# An antibody Fv against ribosomal protein L7ae

The target was the 50S ribosomal protein L7ae from Eubacteriales. The site spanned two helical stretches and the loop and strand following the first.

Target sequence: MKVKLINDKFLSLLGLCQKAGKMISGSMQCESAVRSGKVHLLIISEEASEATIDEFTHLCTNRNIPLIITGDKDELGSAIGKHSRTLLAVSDPVFKKLLLKKYQEIQHGGDR

Starting Fv: VH: EVQLVESGGGLVQPGGSLRLSCAASGFTLSLNAVSWVRQAPGKGLEWVATIHYPGGITYYLDSVKGRFTISRDSSKNTLYLQMNSLRAEDTAVYYCAPNVLGALLYWGQGTLVTVSS VL: DIQMTQSPSSLSASVGDRVTITCKASQNKNDDVAWYQQKPGKAPKTLIYLASLLYTGVPSRFSGSGSGTDFTLTISSLQPEDFATYFCLQSGPNTVTFGQGTKVEIK

The two are predicted to dock like this:
């Protein structure tokens, strides 16, 4: 049985990140941003292909960029006001910490 | 709440084998990188192996490569460490811990492996 | 491999003292450093992650600071239950490296 790892508050933070101009989405754009050192956190949808997950895991590993695999494509896309999205790249260290803190709280079961 | 329970440790002779298990609840192992970490009696912590999902990419401490195999069973939400050709220096408490948020946030209580003739 | 050099290796302090433990990474880690407490015979417990974020349920007397290569764990007012060994850790996506540990003894 899978445990849900994001909630409406996490998705709202994604939306705020997008509104602040600190979110990059789209495969090509995320890959370019990772390679150029702009990415502080990569979010990969649970529905991503194994090839996509392997590619971006390798890219992020080589660059010491944290990544999380969570959410379905539709909810990630909707959170930033777009259609389905496989990849979201956070380009800001403050939003990285905010998102990761919320993610940890959800996994711990302490989020309101 | 996240809980991790390691098992399968015991006393074994050099050259022997053991299979460690780590059962998880409140956390989906198949969606995350997960590591085995060990601690010899009176010593510090030493990383042993990591498995990434879903491609199953694995990484090992050099001294265990070819002897240890990390794997998991998603249907049981369980991580494994198959340990072959065991040596005295493999004696340790073995912990499983997910790699989350640049850290090992959740730890089990560990399972003791003693390799002694 | 990234090395984590932790200091001091041990210290003695009184209840109420401010205790500071440092950890230096051999490469830039940004904020991807964590701190753990381990008591004898017990598993490590997470105190701090992402250099400065307090793990859920950890007393507020614990704090972390630093970025890049130099990181600090601070206990603002040492309590009797804080007798333990403390470790720093860096976790890259593929490998994990621990500091050597700092044993804190209460006078």
């Amino acid at each position: 049985m899978k445990v849900k790892l994001i909630n409406d508050k996490f998705l709202s933070l994604l939306g705020l990140c997008q509104k602040a101009g600190k979110m990059i989405s789209g495969s090509m754009q995320c890959e370019s941003a990772v390679r150029s050192g702009k990415v502080h956190l990569l979010i990969i949808s649970e529905e991503a292909s194994e090839a996509t997950i392997d590619e971006f895991t390798h890219l992020c590993t080589n660059r010491n960029i944290p990544l999380i695999i969570t959410g379905d494509k539709d909810e990630l896309g909707s959170a930033i006001g777009k259609h389905s999205r496989t990849l979201l790249a956070v380009s800001d260290p403050v939003f990285k910490k905010l998102l990761l803190k919320k993610y940890q709280e959800i996994q711990h079961g302490g989020d309101r | 709440e996240v809980q991790l329970v390691e098992s399968g440790g015991g006393l074994v002779q050099p050259g022997g084998s053991l299979r460690l298990s780590c059962a998880a609840s409140g956390f989906t192992l198949s969606l995350n990188a997960v590591s085995w970490v060990r601690q010899a009696p009176g010593k510090g912590l030493e990383w042993v192996a990591t498995i990434h999902y879903p491609g199953g990419i694995t990484y090992y401490l050099d001294s265990v490569k070819g002897r240890f195999t990390i794997s998991r069973d998603s249907s049981k939400n369980t991580l494994y460490l198959q340990m072959n050709s065991l040596r005295a220096e493999d004696t340790a408490v073995y912990y499983c811990a997910p790699n989350v948020l640049g850290a090992l946030l959740y730890w089990g209580q560990g399972t003791l492996v003693t390799v002694s003739s | 491999d990234i090395q984590m050099t932790q200091s001091p290796s041990s210290l003695s302090a009184s209840v109420g003292d401010r205790v500071t433990i440092t950890c230096k990474a051999s490469q830039n880690k940004n904020d991807d450093v964590a701190w753990y407490q381990q008591k004898p015979g017990k598993a490590p417990k997470t105190l701090i992650y992402l250099a400065s974020l307090l793990y859920t349920g950890v007393p507020s007397r614990f704090s972390g600071s630093g970025s890049g290569t130099d990181f600090t764990l601070t206990i603002s007012s040492l309590q009797p239950e804080d007798f333990a060994t403390y470790f720093c850790l860096q976790s890259g996506p593929n490998t994990v490296t621990f500091g050597q540990g700092t044993k804190v003894e209460i006078k």

HC and LC denote the antibody's heavy and light chains, each numbered sequentially. No affinities were measured; all structures and outcomes are predictions. Each step was compared with the baseline, the best design up to that point.

## CDR-H2 and its surroundings

Step 1 mutated HC tyrosine 53 to aspartate and HC isoleucine 57 to threonine, and this variant was predicted to bind worse than the baseline. Tyr53 had grazed target Ile53 and Ile69, and Ile57 target Asp54. The variant could not be placed reliably, perhaps because a carboxylate suits those isoleucines poorly.

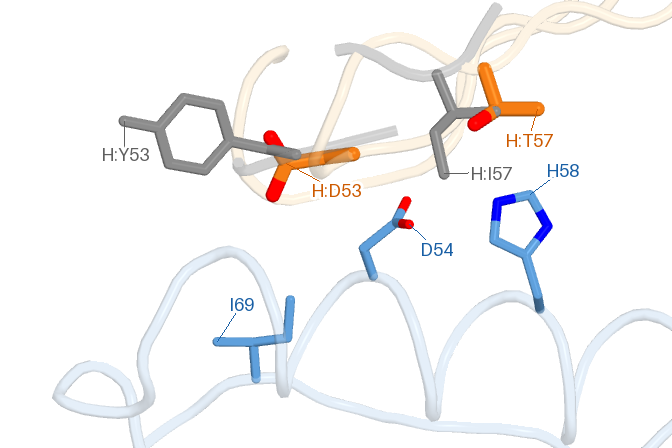
HC Tyr53 to Asp and Ile57 to Thr near target Asp54, His58 and Ile69, with old side chains gray, new ones orange and target residues blue. Only one of the repeated predictions is pictured each time, with dashes for its possible hydrogen bonds; the text counts only contacts that most of the models share.

Step 2, HC proline 54 to threonine with HC glycine 56 to serine, probably gave a better binder. Thr54 kept proline's contacts with target Glu50 and Ile53, and both new residues hydrogen-bonded to target Asp54. Small hydroxyl donors are natural partners for a carboxylate. The pair entered the baseline.

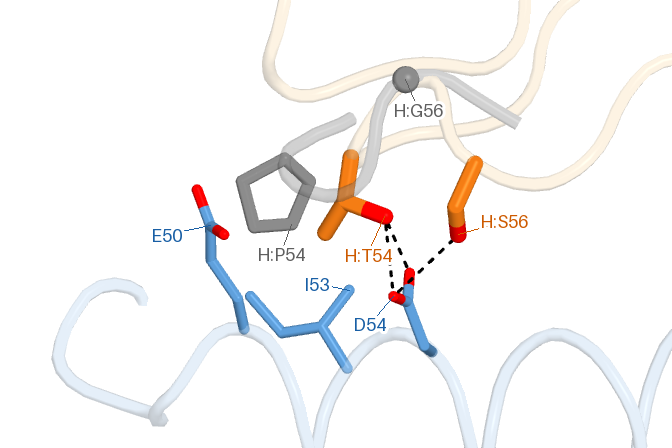
HC Pro54 to Thr and Gly56 to Ser beside target Glu50, Ile53 and Asp54.

In step 3, HC tyrosine 53 to glutamate, LC lysine 29 to tyrosine and LC proline 93 to isoleucine shifted predicted binding very unfavorably. Tyr53 had lain against target Ile53, Thr57, Leu67 and Ile69, Lys29 had hydrogen-bonded to target Asn64, and Pro93 had met target Thr61 and Asn62. No dependable complex emerged to show which change mattered.

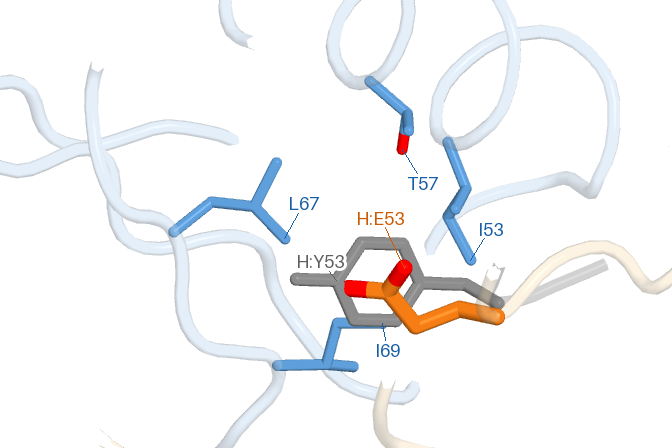
HC Tyr53 to Glu with target Ile53, Thr57, Leu67 and Ile69.

Step 4 combined HC tyrosine 53 to lysine, HC serine 56 to glycine and LC serine 52 to arginine, which greatly worsened modelled binding. The binding mode was again uncertain. Plausibly, charge at the hydrophobic patch, loss of the hydroxyl serving target Asp54, and an arginine facing target Lys97 all contributed.

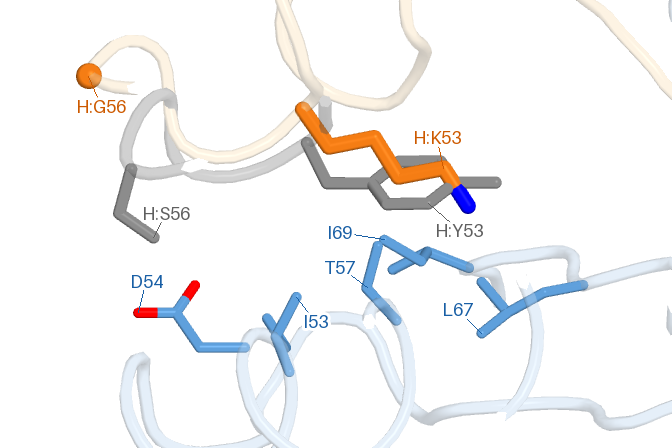
HC Tyr53 to Lys and Ser56 to Gly with target Ile53, Asp54, Thr57, Leu67 and Ile69.

For step 5, HC isoleucine 57 to leucine, predicted affinity was about flat. Leucine covered target Thr57 and His58 as its isomer had, and the baseline stayed.

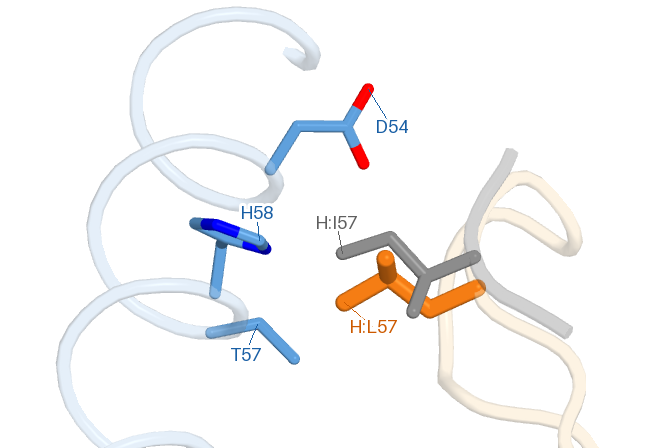
HC Ile57 to Leu near target Asp54, Thr57 and His58.

Step 6 evaluated HC isoleucine 57 to histidine, which neither helped nor hurt computed binding. Histidine made no lasting contact, suggesting that the packing against target Thr57 and His58 contributed little. Isoleucine stayed.

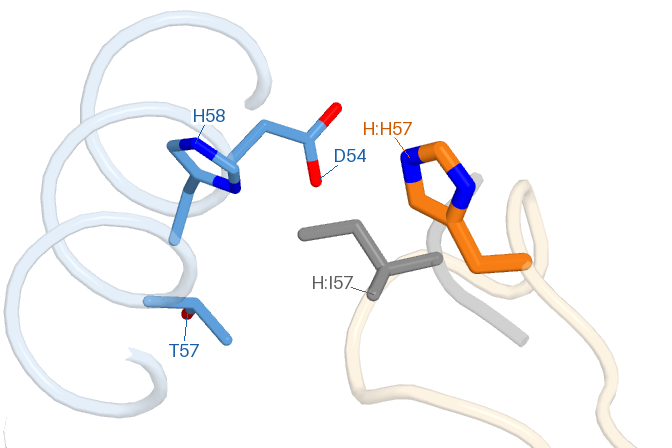
HC Ile57 to His near target Asp54, Thr57 and His58.

## The light chain loops and CDR-H2

Step 7 mutated LC glycine 92 to tyrosine, and the variant was predicted to bind better than the baseline. Glycine had only skimmed target Thr61 and Asn64, whereas tyrosine rested against target Pro66, probably filling unused space. LC Tyr49 also gained a hydrogen bond to target Gln104. The mutation was kept.

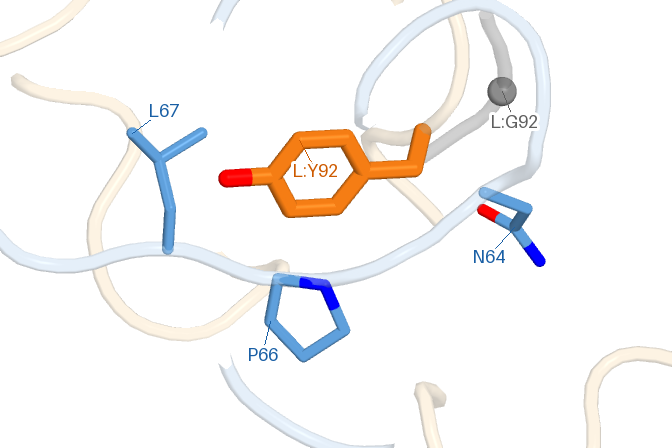
LC Gly92 to Tyr by target Asn64, Pro66 and Leu67.

Step 8, LC leucine 50 to phenylalanine, probably gave a worse binder. The ring retained target Leu100 and reached Pro66 and Lys96, but the packing and backbone hydrogen bond with target Lys97 disappeared. The extra bulk may have displaced the loop.

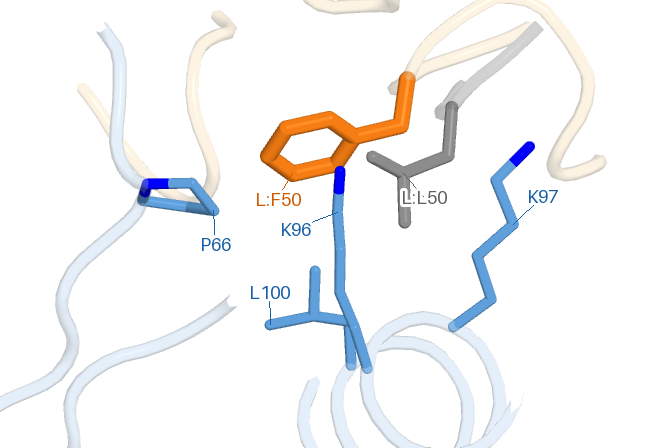
LC Leu50 to Phe among target Pro66, Lys96, Lys97 and Leu100.

In step 9, HC tyrosine 53 to glutamine, HC isoleucine 57 to leucine and LC aspartate 32 to asparagine shifted predicted binding favorably. Gln53 kept target Ile69 while releasing Thr57 and Leu67, and Leu57 retained target His58. Asn32 traded a salt bridge with target Lys96 for a hydrogen bond to the backbone of target Asn64. Leucine had been neutral alone, so the amides were the likelier contributors. All three carried forward.

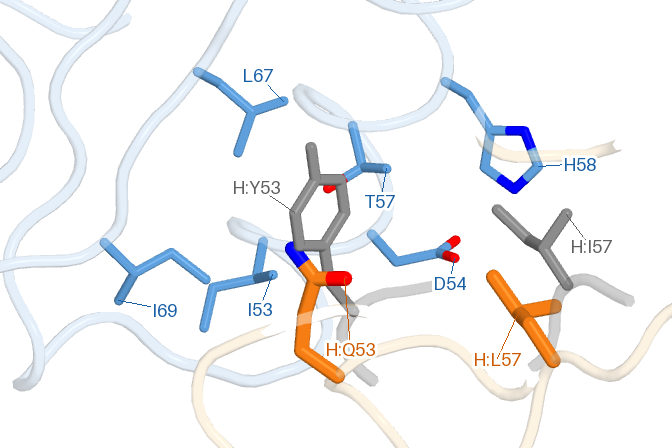
HC Tyr53 to Gln and Ile57 to Leu with target Ile53, Asp54, Thr57, His58, Leu67 and Ile69.

Step 10 considered LC serine 52 to asparagine, which improved modelled binding and joined the baseline. Both residues hydrogen-bonded to target Lys97. The amide may accept that bond with better geometry, but the contacts alone did not explain the gain.

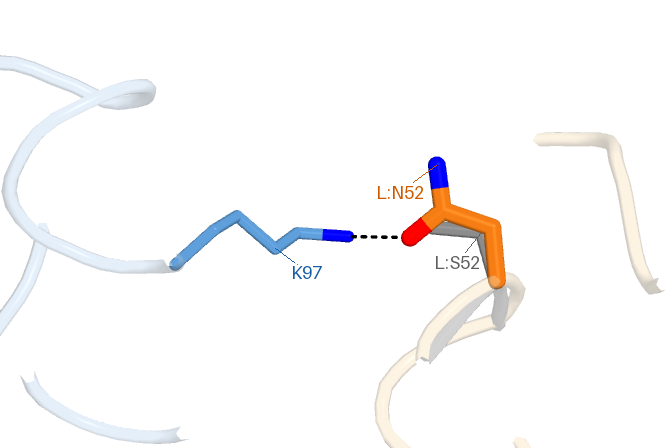
LC Ser52 to Asn facing target Lys97.

## CDR-H3, CDR-H1 and the wider interface

For step 11, HC leucine 105 to isoleucine, predicted affinity went down. A faint contact with target Gln104 vanished, and LC Asn30 lost its hydrogen bonds to the backbone of target Arg63 and Asn64. Branching nearer the backbone may have disturbed CDR-H3, though the cause remained unclear.

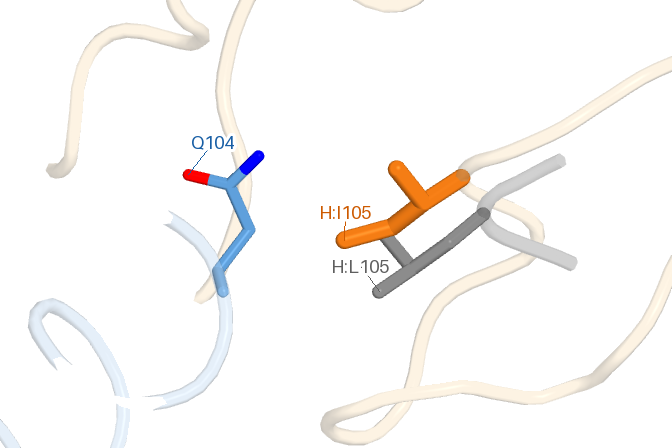
HC Leu105 to Ile near target Gln104.

Step 12 evaluated HC leucine 31 to tyrosine with HC leucine 105 to isoleucine, which hurt computed binding. Tyr31 kept target Glu46 and Ile69 and added a hydrogen bond to target Lys2. Ile105 again lacked a stable contact and, given step 11, was the likelier liability.

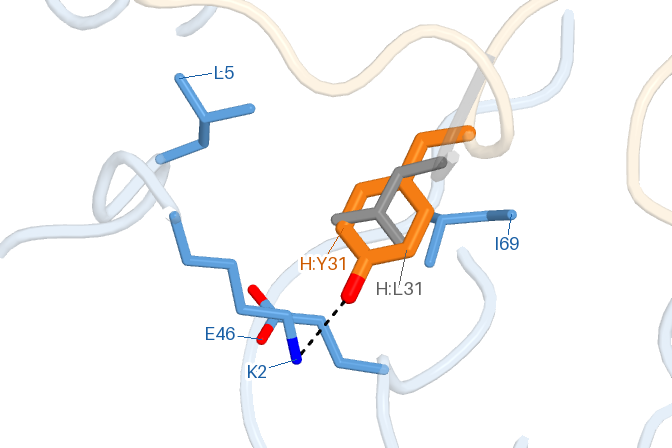
HC Leu31 to Tyr with target Lys2, Leu5, Glu46 and Ile69.

Step 13 mutated HC glutamine 53 to tryptophan, HC leucine 57 to glutamate and LC tyrosine 49 to aspartate, and the variant was predicted to bind far worse than the baseline. Trp53 spread from target Ile69 onto Ile53, Thr57 and Leu67, and Glu57 hydrogen-bonded to target His58. Short Asp49, however, lost tyrosine's hydrogen bond and packing with target Gln104, which may have outweighed the additions.

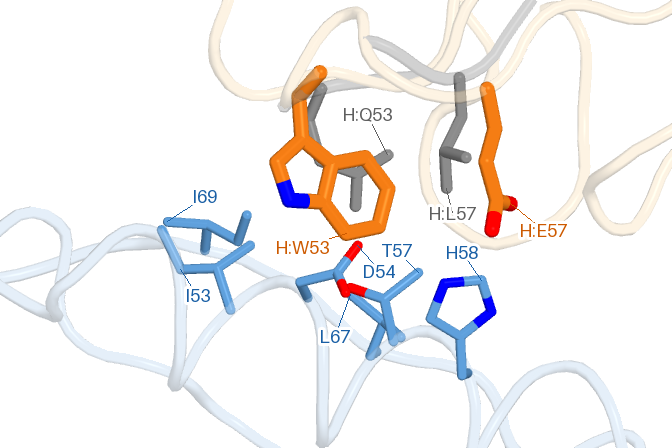
HC Gln53 to Trp and Leu57 to Glu with target Ile53, Asp54, Thr57, His58, Leu67 and Ile69.

Step 14, HC leucine 105 to lysine with LC leucine 53 to phenylalanine, probably gave a much worse binder. Lys105 hydrogen-bonded to the backbone of target Gln104, and Phe53 extended from target Lys97 to Lys101. Meanwhile HC Leu31 lost target Glu46 and HC Thr54 stopped packing against target Asp54, so the local gains may have unseated the Fv elsewhere.

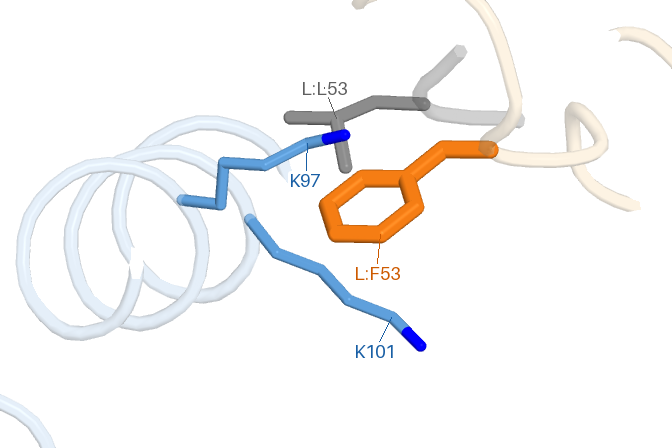
LC Leu53 to Phe beside target Lys97 and Lys101.

In step 15, HC leucine 31 to tyrosine alone left predicted binding about where it was. Its new hydrogen bond to target Lys2 was perhaps offset by LC Asn28 and Asn30 losing contacts around target Asn64. The baseline stayed.

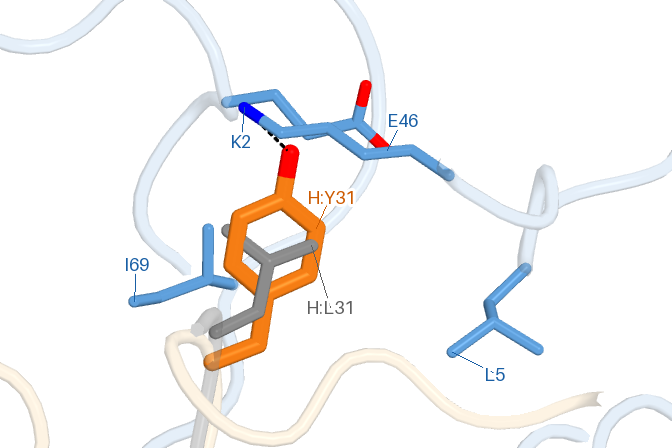
HC Leu31 to Tyr near target Lys2, Leu5, Glu46 and Ile69.

Step 16 combined HC leucine 31 to tyrosine, HC valine 100 to leucine and LC serine 91 to threonine, which improved modelled binding. Tyr31 preserved contact with target Glu46 and Ile69, and neither residue at LC 91 held any. Valine had only brushed target Gln107, while the longer leucine reached target Tyr103, a plausible but unisolated source of the gain. HC Thr54 and Ser56 also regained hydrogen bonds to target Asp54. All three mutations were kept.

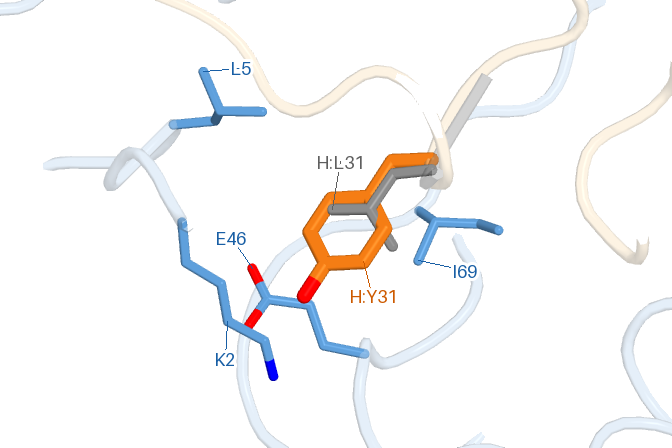
HC Leu31 to Tyr alongside target Lys2, Leu5, Glu46 and Ile69.

## CDR-H2 and CDR-L2

For step 17, HC histidine 52 to lysine with LC tyrosine 55 to valine, predicted affinity went down. Lys52 kept target Thr61 but lost Thr57. Valine, small and without a hydroxyl, gave up tyrosine's packing against target Gln104 and His108 and its hydrogen bond to His108. Either ring could have mattered.

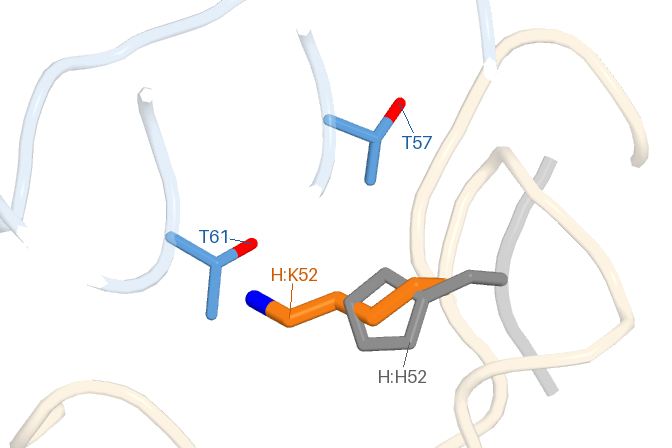
HC His52 to Lys by target Thr57 and Thr61.

Step 18 evaluated HC histidine 52 to lysine, HC leucine 105 to isoleucine and LC tyrosine 55 to valine, which hurt computed binding. The losses at both rings recurred, Ile105 only grazed target Gln104, and HC Thr54 again left target Glu50 and Ile53.

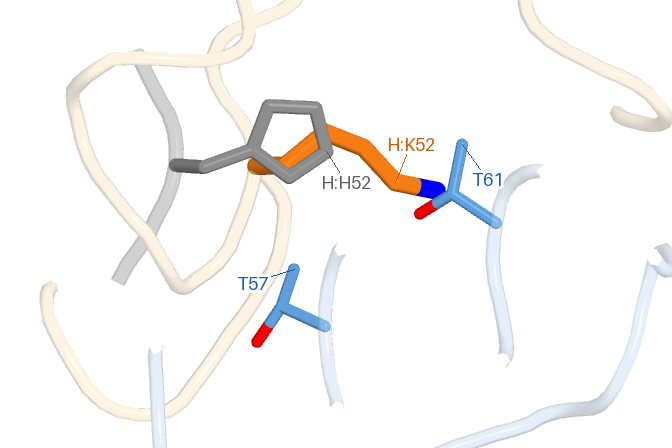
HC His52 to Lys near target Thr57 and Thr61.

## The resulting complex

The step 16 design was best overall, with a confidently modelled interface and far better predicted binding than the start. It carried HC Tyr31, Gln53, Thr54, Ser56, Leu57 and Leu100, and LC Asn32, Asn52, Thr91 and Tyr92.

Final Fv: VH: EVQLVESGGGLVQPGGSLRLSCAASGFTLSYNAVSWVRQAPGKGLEWVATIHQTGSLTYYLDSVKGRFTISRDSSKNTLYLQMNSLRAEDTAVYYCAPNLLGALLYWGQGTLVTVSS VL: DIQMTQSPSSLSASVGDRVTITCKASQNKNDNVAWYQQKPGKAPKTLIYLANLLYTGVPSRFSGSGSGTDFTLTISSLQPEDFATYFCLQTYPNTVTFGQGTKVEIK

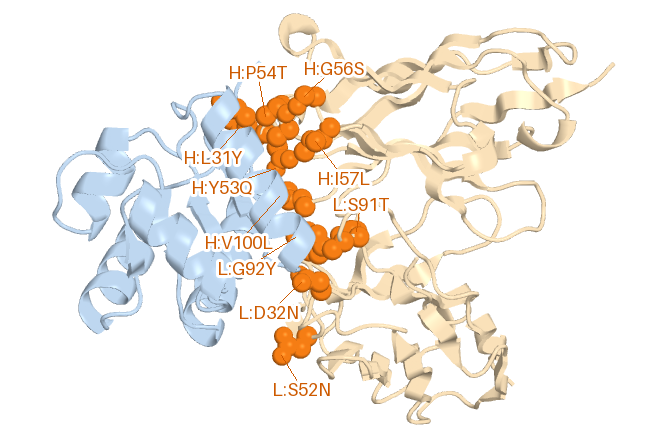
The final complex, with the target pale blue, the binder pale orange and side chains differing from the start as orange spheres.

## What the target wants

Along the first helical stretch, the predictions favored small hydroxyl side chains at HC 54 and 56 for target Asp54, histidine at HC 52 over target Thr57 and Thr61, and uncharged glutamine at HC 53 beside target Ile69. Around target Thr61 and Asn64 they favored tyrosine at LC 92 and asparagine at LC 32.

Along the second, target Lys96 and Lys97 paired with LC Asp31, and Lys97 suited leucine at LC 50 and asparagine at LC 52. Leucines at HC 100 and 101 covered target Tyr103, while tyrosines at LC 49, LC 55 and HC 106 supplied packing and hydrogen bonds to target Gln104, His108 and Gln107, respectively.

The predictions disfavored phenylalanine at LC 50 and isoleucine at HC 105. Variants with charge at HC 53, or without tyrosine at LC 49 or 55, also fared worse, though always alongside other mutations. Extra contacts alone did not ensure better predicted binding.